Refining a minibinder against a Stygiolobus DUF5751 protein

The target, a DUF5751 domain-containing protein from Stygiolobus, possibly a single domain of it: MKALLVLVAMKDENLEKTFRKVFADVRSSGSKKAFINVISEQPFHKVVDYIREPMLDNIDIGYELFLWKRDDIAKVVEENSKKEFDGVLLYCDSENRVLIEKLFSQLPNNIRANLLKDNCRNPSV

The starting design, an 87-residue minibinder: MKKASSTIRLPGKVIILLLNVLPRDEYREIFFEYLLQNNAEPRNADELIEVIRKAFAGIDEELRERAVKFVEEAAEKYGDDYFSPLN

Predicted starting complex, target first:
């Protein structure tokens, strides 16, 4: 696998746990390279604070972090449509499920065909 | 009216470095707001240093220069590619 697309839309209290799972899933895929998109209503410095420890524990993974506001779906699609991905990983809670489904549906077919994990099907609460 | 960025894009290693050199929430807020307001995407050590100096102009000179020194030391130790975006 060459590169993974990761899409995350979660409430604050779940971000650290979710990012632990993200990095575990990236390692399981065998990929060393991930483009991680976090969609949040929180100030971005707070988002980074919540995921700090998972990031520190996984600095050996080549990743790039994109922090987006909730109303930026078209921009997320545009940015990621420029790239090729061998896998897609989705993480969301029930509040953000519709958002992630809408975003994913707007990605090019060649990207959508590589869905490896959908952690939105049975979100907490 | 200036068009601000709605996104931040940074390599993971750059974010980790920033978390270490900007230890207080208030400083991290200032830095991230600067990135958004200026649509800044530093791609190497020199660009990151420029952003740090501009974001903290007139705020906390000691912190600013300590952060700059930390970036300079990391660039010397790991090379400029350490700060570059993924391909």
């Amino acid at each position: 696998m060459k590169a993974l697309l990761v899409l995350v839309a979660m409430k604050d209290e779940n971000l650290e746990k979710t990012f632990r799972k993200v990095f575990a899933d990236v390692r399981s895929s065998g990929s060393k390279k991930a483009f991680i998109n976090v969609i949040s209503e929180q100030p971005f410095h707070k988002v980074v604070d919540y995921i700090r420890e998972p990031m520190l524990d996984n600095i050996d993974i080549g990743y790039e972090l994109f922090l987006w506001k909730r109303d930026d779906i078209a921009k997320v699609v545009e940015e990621n449509s420029k790239k090729e991905f061998d896998g897609v990983l989705l993480y969301c809670d029930s509040e953000n499920r519709v958002l992630i489904e809408k975003l994913f549906s707007q990605l090019p077919n060649n990207i959508r065909a590589n869905l490896l994990k959908d952690n939105c099907r049975n979100p907490s609460v | 009216m200036k068009k601000a960025s709605s996104t931040i894009r940074l390599p993971g290693k750059v974010i980790i470095l920033l978390l270490n050199v900007l230890p207080r929430d208030e400083y991290r807020e200032i830095f991230f707001e600067y990135l958004l307001q200026n649509n800044a995407e530093p791609r190497n050590a020199d660009e990151l240093i420029e952003v740090i100096r501009k974001a903290f102009a007139g705020i906390d000179e000691e912190l600013r220069e300590r952060a700059v020194k930390f970036v300079e030391e990391a660039a010397e130790k790991y090379g400029d590619d350490y700060f570059s975006p993924l391909n």

The site combined an exposed strand of the target, G62 to W68, with a neighbouring helical surface. Binder residues I8, L10 and G12 formed backbone hydrogen bonds with target L67, L65 and Y63, while binder R9 made salt bridges to target E64 and E79. The binder's first helix laid I15, I16 and L19 against a largely nonpolar patch containing target V48, M55 and I59. Its second helix faced target F44, H45, K46 and D49, and near its C-terminus L86 rested on target F35 and the strand.

All structures and effects on binding described here came from computational prediction, with no laboratory measurement behind them. Edits always refer to the binder, and each variant was built on and compared with the running best, initially the starting design.

The first variant, with I8V, K13M, I15L and I16L, ranked worse. In the binder's strand, V8 kept the contacts of I8 with target F44 and L67. In the first helix, M13 only grazed target I59, as lysine had, L15 still met target M55 and L65, and L16 added target M55 and L56 to its contact with I59. These largely preserved contacts did not explain the loss.

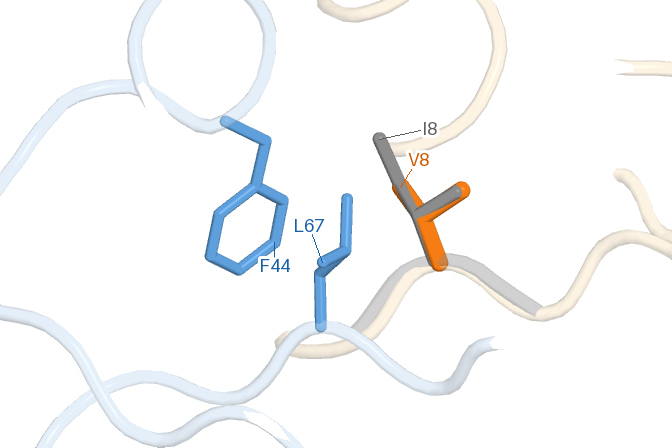
The I8V edit beside target F44 and L67, with the old side chain in gray, the new one in orange and target residues in blue. The close-ups each come from a single predicted structure, whose polar contacts are dashed; some don't hold up in repeat predictions, and the text doesn't count them.

F32A, in the second helix, left computed binding about level, and the running best stayed. The phenylalanine had covered target F44, H45 and V48, whereas alanine reached only F44. Binder L36 lost its contact with F44, and binder L10 gained one. The ring therefore seemed to contribute less than its position suggested.

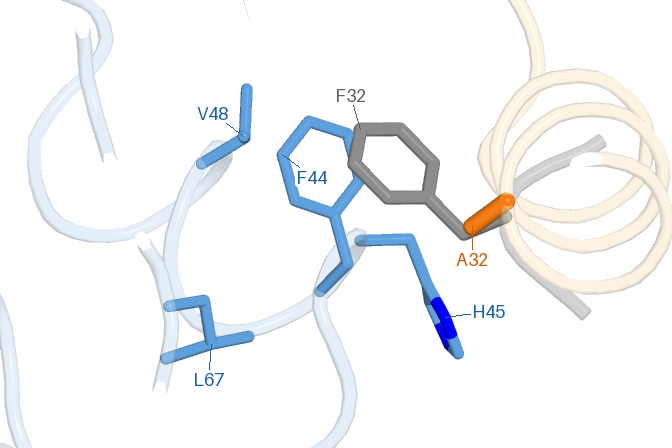
F32A with target F44, H45, V48 and L67.

I8D with L10I gave a predicted loss, and the binder could not be placed reliably. Both positions had paired with the target strand through their backbones, and I8 had also lain against target F44 and L67. A charged aspartate would be costly to bury there, although L10I may have contributed too.

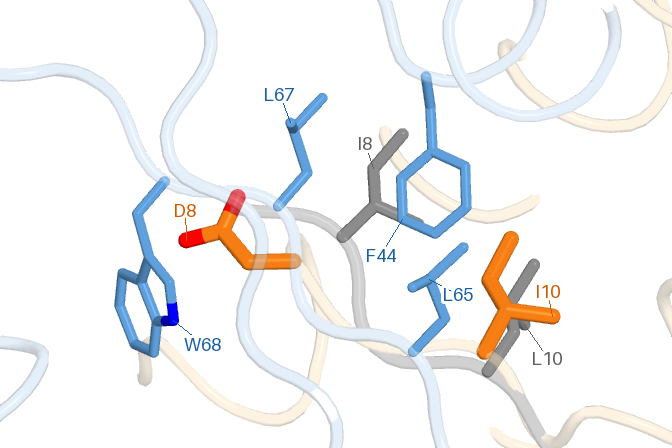
I8D and L10I with target F44, L65, L67 and W68.

The combination of I8V, P11L, I16M and L19I was a poorer predicted binder. V8 retained its contacts, and L11 pressed on target E64, which proline had only brushed. M16 shifted from target I59 to L56, and I19 exchanged target V48 for L56 while keeping R52. Binder R9 also lost its salt bridge to target E79. Either the altered helix packing or the missing ion pair could have mattered.

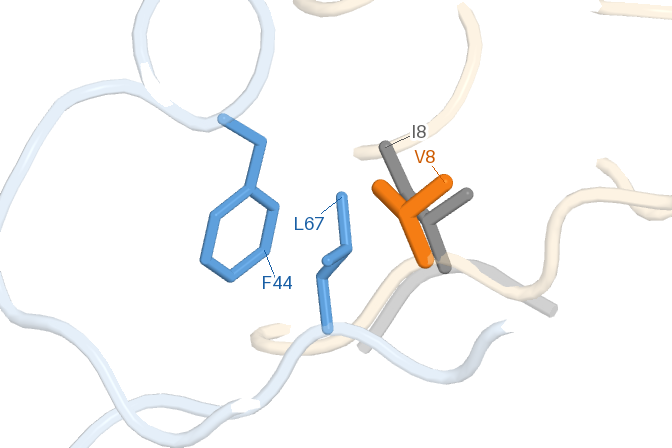
I8V between target F44 and L67.

Computed binding fell sharply with G12F, E29N, P85K and N87Q, and no dependable pose emerged. Binder E29 had lain against target H45, while P85 and N87 had been marginal. G12 was the likeliest sensitive position: its backbone bonded to target Y63, and so close an approach may leave no space for a ring.

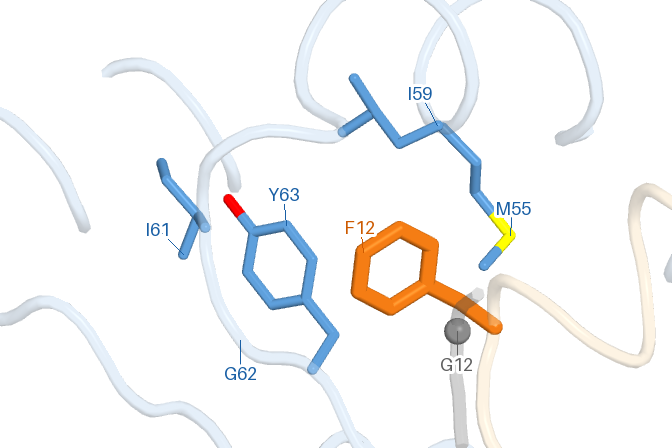
G12F with target M55, I59, I61, G62 and Y63.

D25R together with L86F ranked better and became the running best. In the second helix, D25 had paired with target K46 but sat near the like-charged D49; arginine gave up both interactions and made little contact. F86 lost a backbone hydrogen bond to target E64 but extended the loop's packing to target K33. Binder R43 also gained a salt bridge with target E64. Reduced repulsion and the new contacts were both plausible sources of the gain.

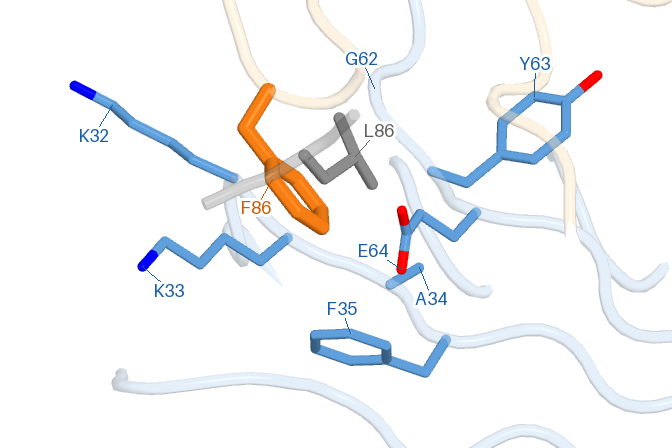
L86F near target K33, F35 and G62 to E64, with the old binder laid onto the new pose.

L19F alone brought a further predicted gain and was carried forward. Like leucine, phenylalanine lay against target V48 and R52. Its broad ring probably covered the valine and the long arginine side chain more fully, an improvement in fit with the same partners.

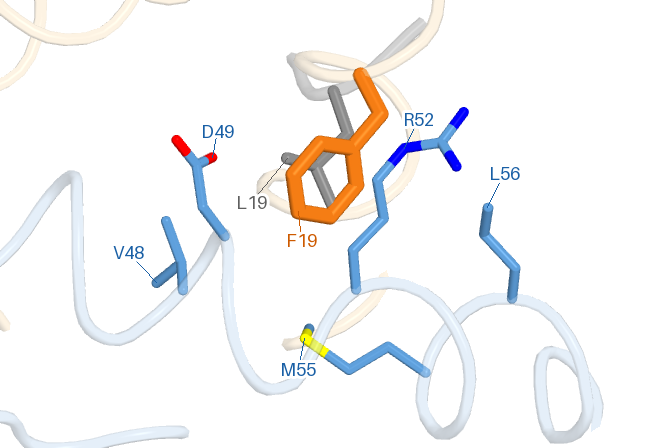
L19F with target V48, D49, R52, M55 and L56.

The variant carrying G12V and K13L ranked far worse. V12 made side-chain contacts with target I59 and Y63 but lost glycine's backbone hydrogen bond to Y63, and L13 had no lasting partner. Binder I15 came away from target V48 and L65, and binder I16 from target M55. As with G12F, added bulk at position 12 may have disturbed the seating of the helix.

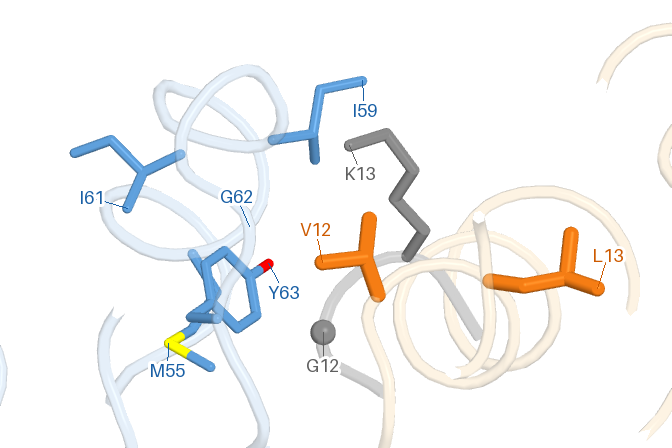
G12V and K13L near target M55, I59 and Y63.

A large predicted loss followed S6D, F19L, E29M and R43V. In the N-terminal loop, S6 had hydrogen-bonded to target D72 and K75; aspartate lost those bonds and brought a negative charge near D72. V43 could not keep the salt bridge to target E64, and F19L undid the previous gain, despite a new backbone hydrogen bond to target R52. M29 still met target H45. The cost may have been spread over several edits.

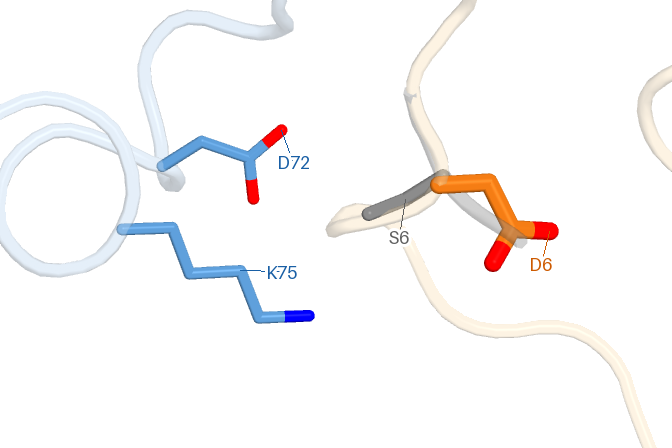
S6D with target D72 and K75.

F19W with F86Q was a much poorer predicted binder. Tryptophan kept target V48 and R52 and reached L56, but binder I15 and I16 lost target V48 and M55 respectively, suggesting that the larger ring crowded the helix. Q86 only skimmed the surface around target K33 and F35 that F86 had covered. The two effects could not be separated.

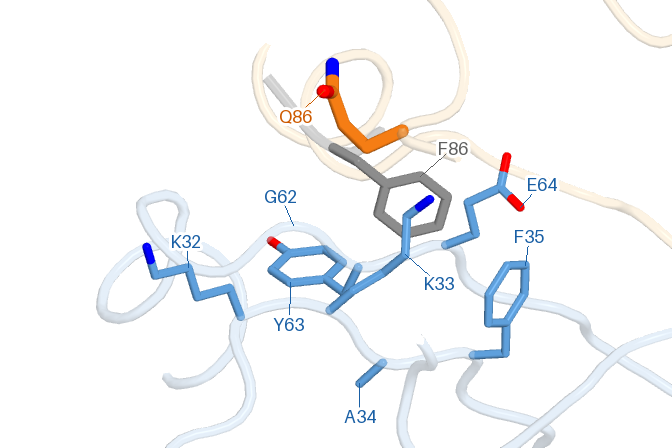
F86Q near target K33, F35 and G62 to E64.

With S6T, I8V, R25E and Y78N, computed binding went up, and all four edits entered the running best. T6 preserved the hydrogen bonds to target D72 and K75, V8 preserved the strand contacts, and position 78 stayed off the interface. The clearest change was at position 25. Where arginine had hardly engaged, glutamate lay against target H45, hydrogen-bonded to it and formed a salt bridge with target K46. Its longer reach than the original aspartate may have offset the renewed proximity to target D49, though this edit was not isolated.

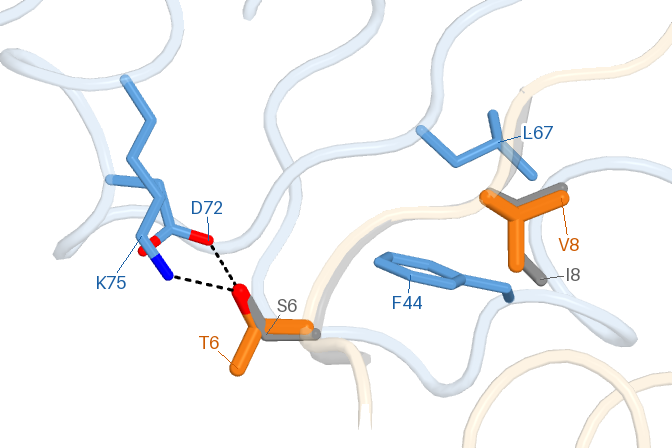
S6T and I8V with target F44, L67, D72 and K75.

T7V, R9F, I16S and R28V together were predicted to diminish binding greatly. V7 still touched target W68. F9 remained against target E64 and F66 but could not replace the salt bridges to E64 and E79, and V28 traded a salt bridge to target D49 for packing on H45. The small, polar S16 left target M55 and I59. Losing both charge pairing and nonpolar cover probably accounted for the drop.

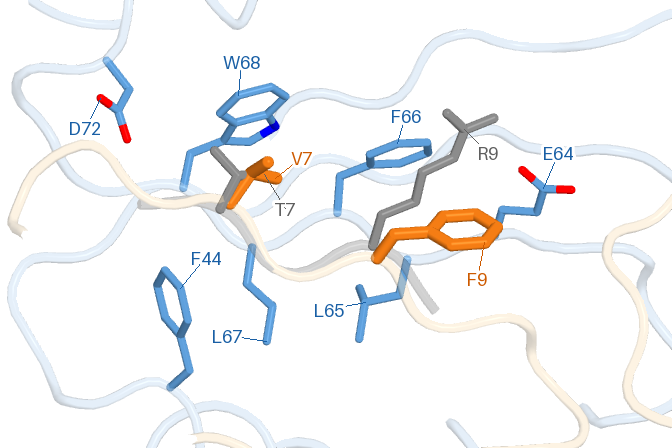
R9F and T7V near target E64, F66 and W68.

The pair I16E and R28K ranked worse. Lysine maintained the salt bridge with target D49, while E16 kept target I59 but lost M55. A carboxylate beside these nonpolar residues was a plausible liability, and binder R9 also lost its salt bridge to target E79.

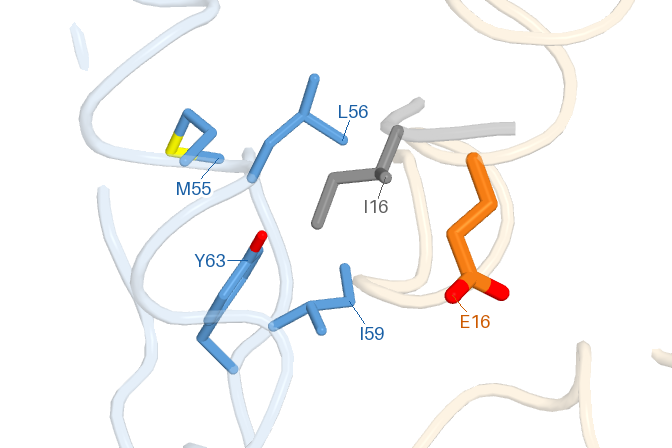
I16E with target M55, L56, I59 and Y63.

K13F with F32H sent computed binding far down and left the pose uncertain. K13 had only grazed target I59, and F32 had lain on target H45 and V48. Since alanine had been tolerated at position 32, the missing phenyl ring alone was an unlikely cause. The polar histidine or the new ring at position 13 may have been responsible.

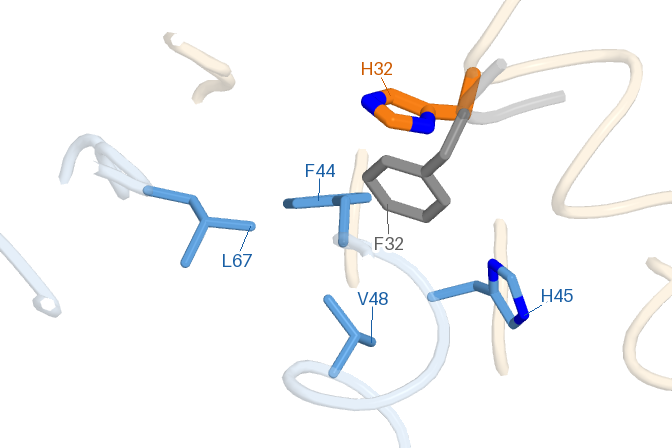
F32H with target F44, H45, V48 and L67.

On its own, F19R produced a predicted loss. Arginine still lay along target R52, but it placed two positive charges together and gave up target V48. Together with L19F, this suggested a preference for an uncharged, nonpolar surface at this position.

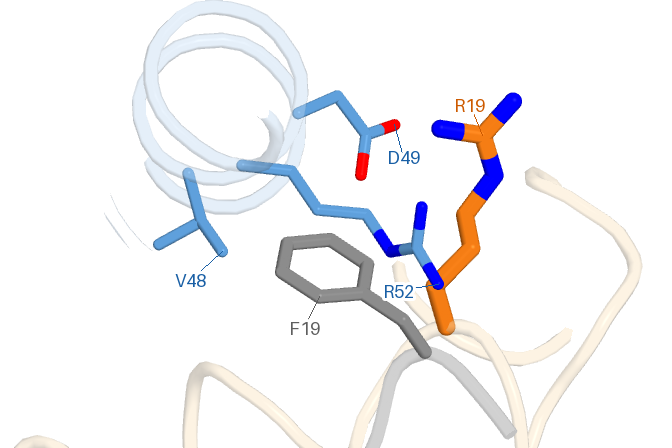
F19R with target V48, D49 and R52.

I16L with F86G was predicted to boost binding and became the running best. L16 kept target I59 but lost M55, and glycine gave up nearly all the packing of F86. Meanwhile binder K13 settled against target I59 and hydrogen-bonded to its backbone, and binder I15 shifted from target V48 and L65 toward L56. A reseated helix might have helped, but similar new contacts had accompanied I16E and R28K, so they did not settle the cause. The result did show that a ring at position 86 was dispensable, which weakened its removal as an explanation for the loss with F19W and F86Q.

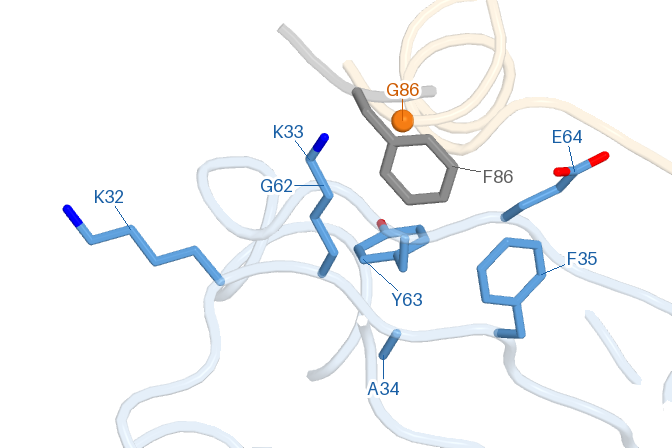
F86G near target K33, F35 and G62 to E64.

This variant was the best overall. It ranked far better than the start and had a confidently predicted interface, with the net edits S6T, I8V, I16L, L19F, D25E, Y78N and L86G.

The final design: MKKASTTVRLPGKVILLLFNVLPREEYREIFFEYLLQNNAEPRNADELIEVIRKAFAGIDEELRERAVKFVEEAAEKNGDDYFSPGN

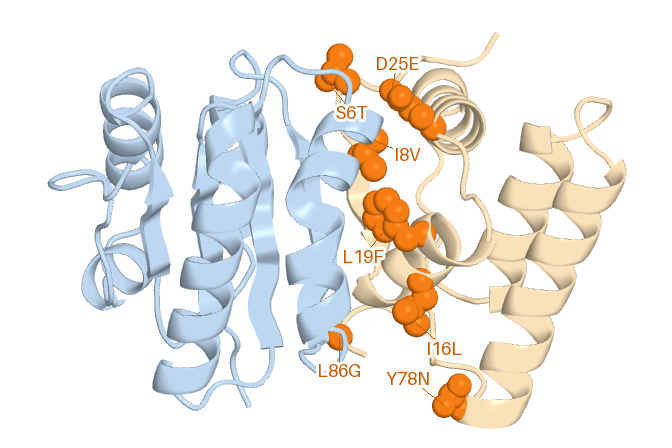
The whole final complex, with the target in pale blue, the binder in pale orange and side chains that differ from the start as orange spheres.

Overall, the predictions favored a binder that paired its backbone with target L67, L65 and Y63, keeping isoleucine or valine at position 8 and glycine at position 12. On the first helix, they favored aliphatic side chains at positions 15 and 16 against target M55, L56 and I59, and phenylalanine at position 19 over target V48 and R52, the only gain traced to a single edit. Around this core, the better designs had serine or threonine at position 6 for target D72 and K75, and arginines at positions 9 and 28 for target E64, E79 and D49. The best also had glutamate at position 25 for target H45, and retained lysine at position 13 beside target I59. Large side chains appeared optional at positions 32 and 86. The predictions argued against arginine at position 19 and, less directly because other edits came with them, against bulk at position 12, acidic residues at positions 6, 8 and 16, and removal of the arginine salt bridges.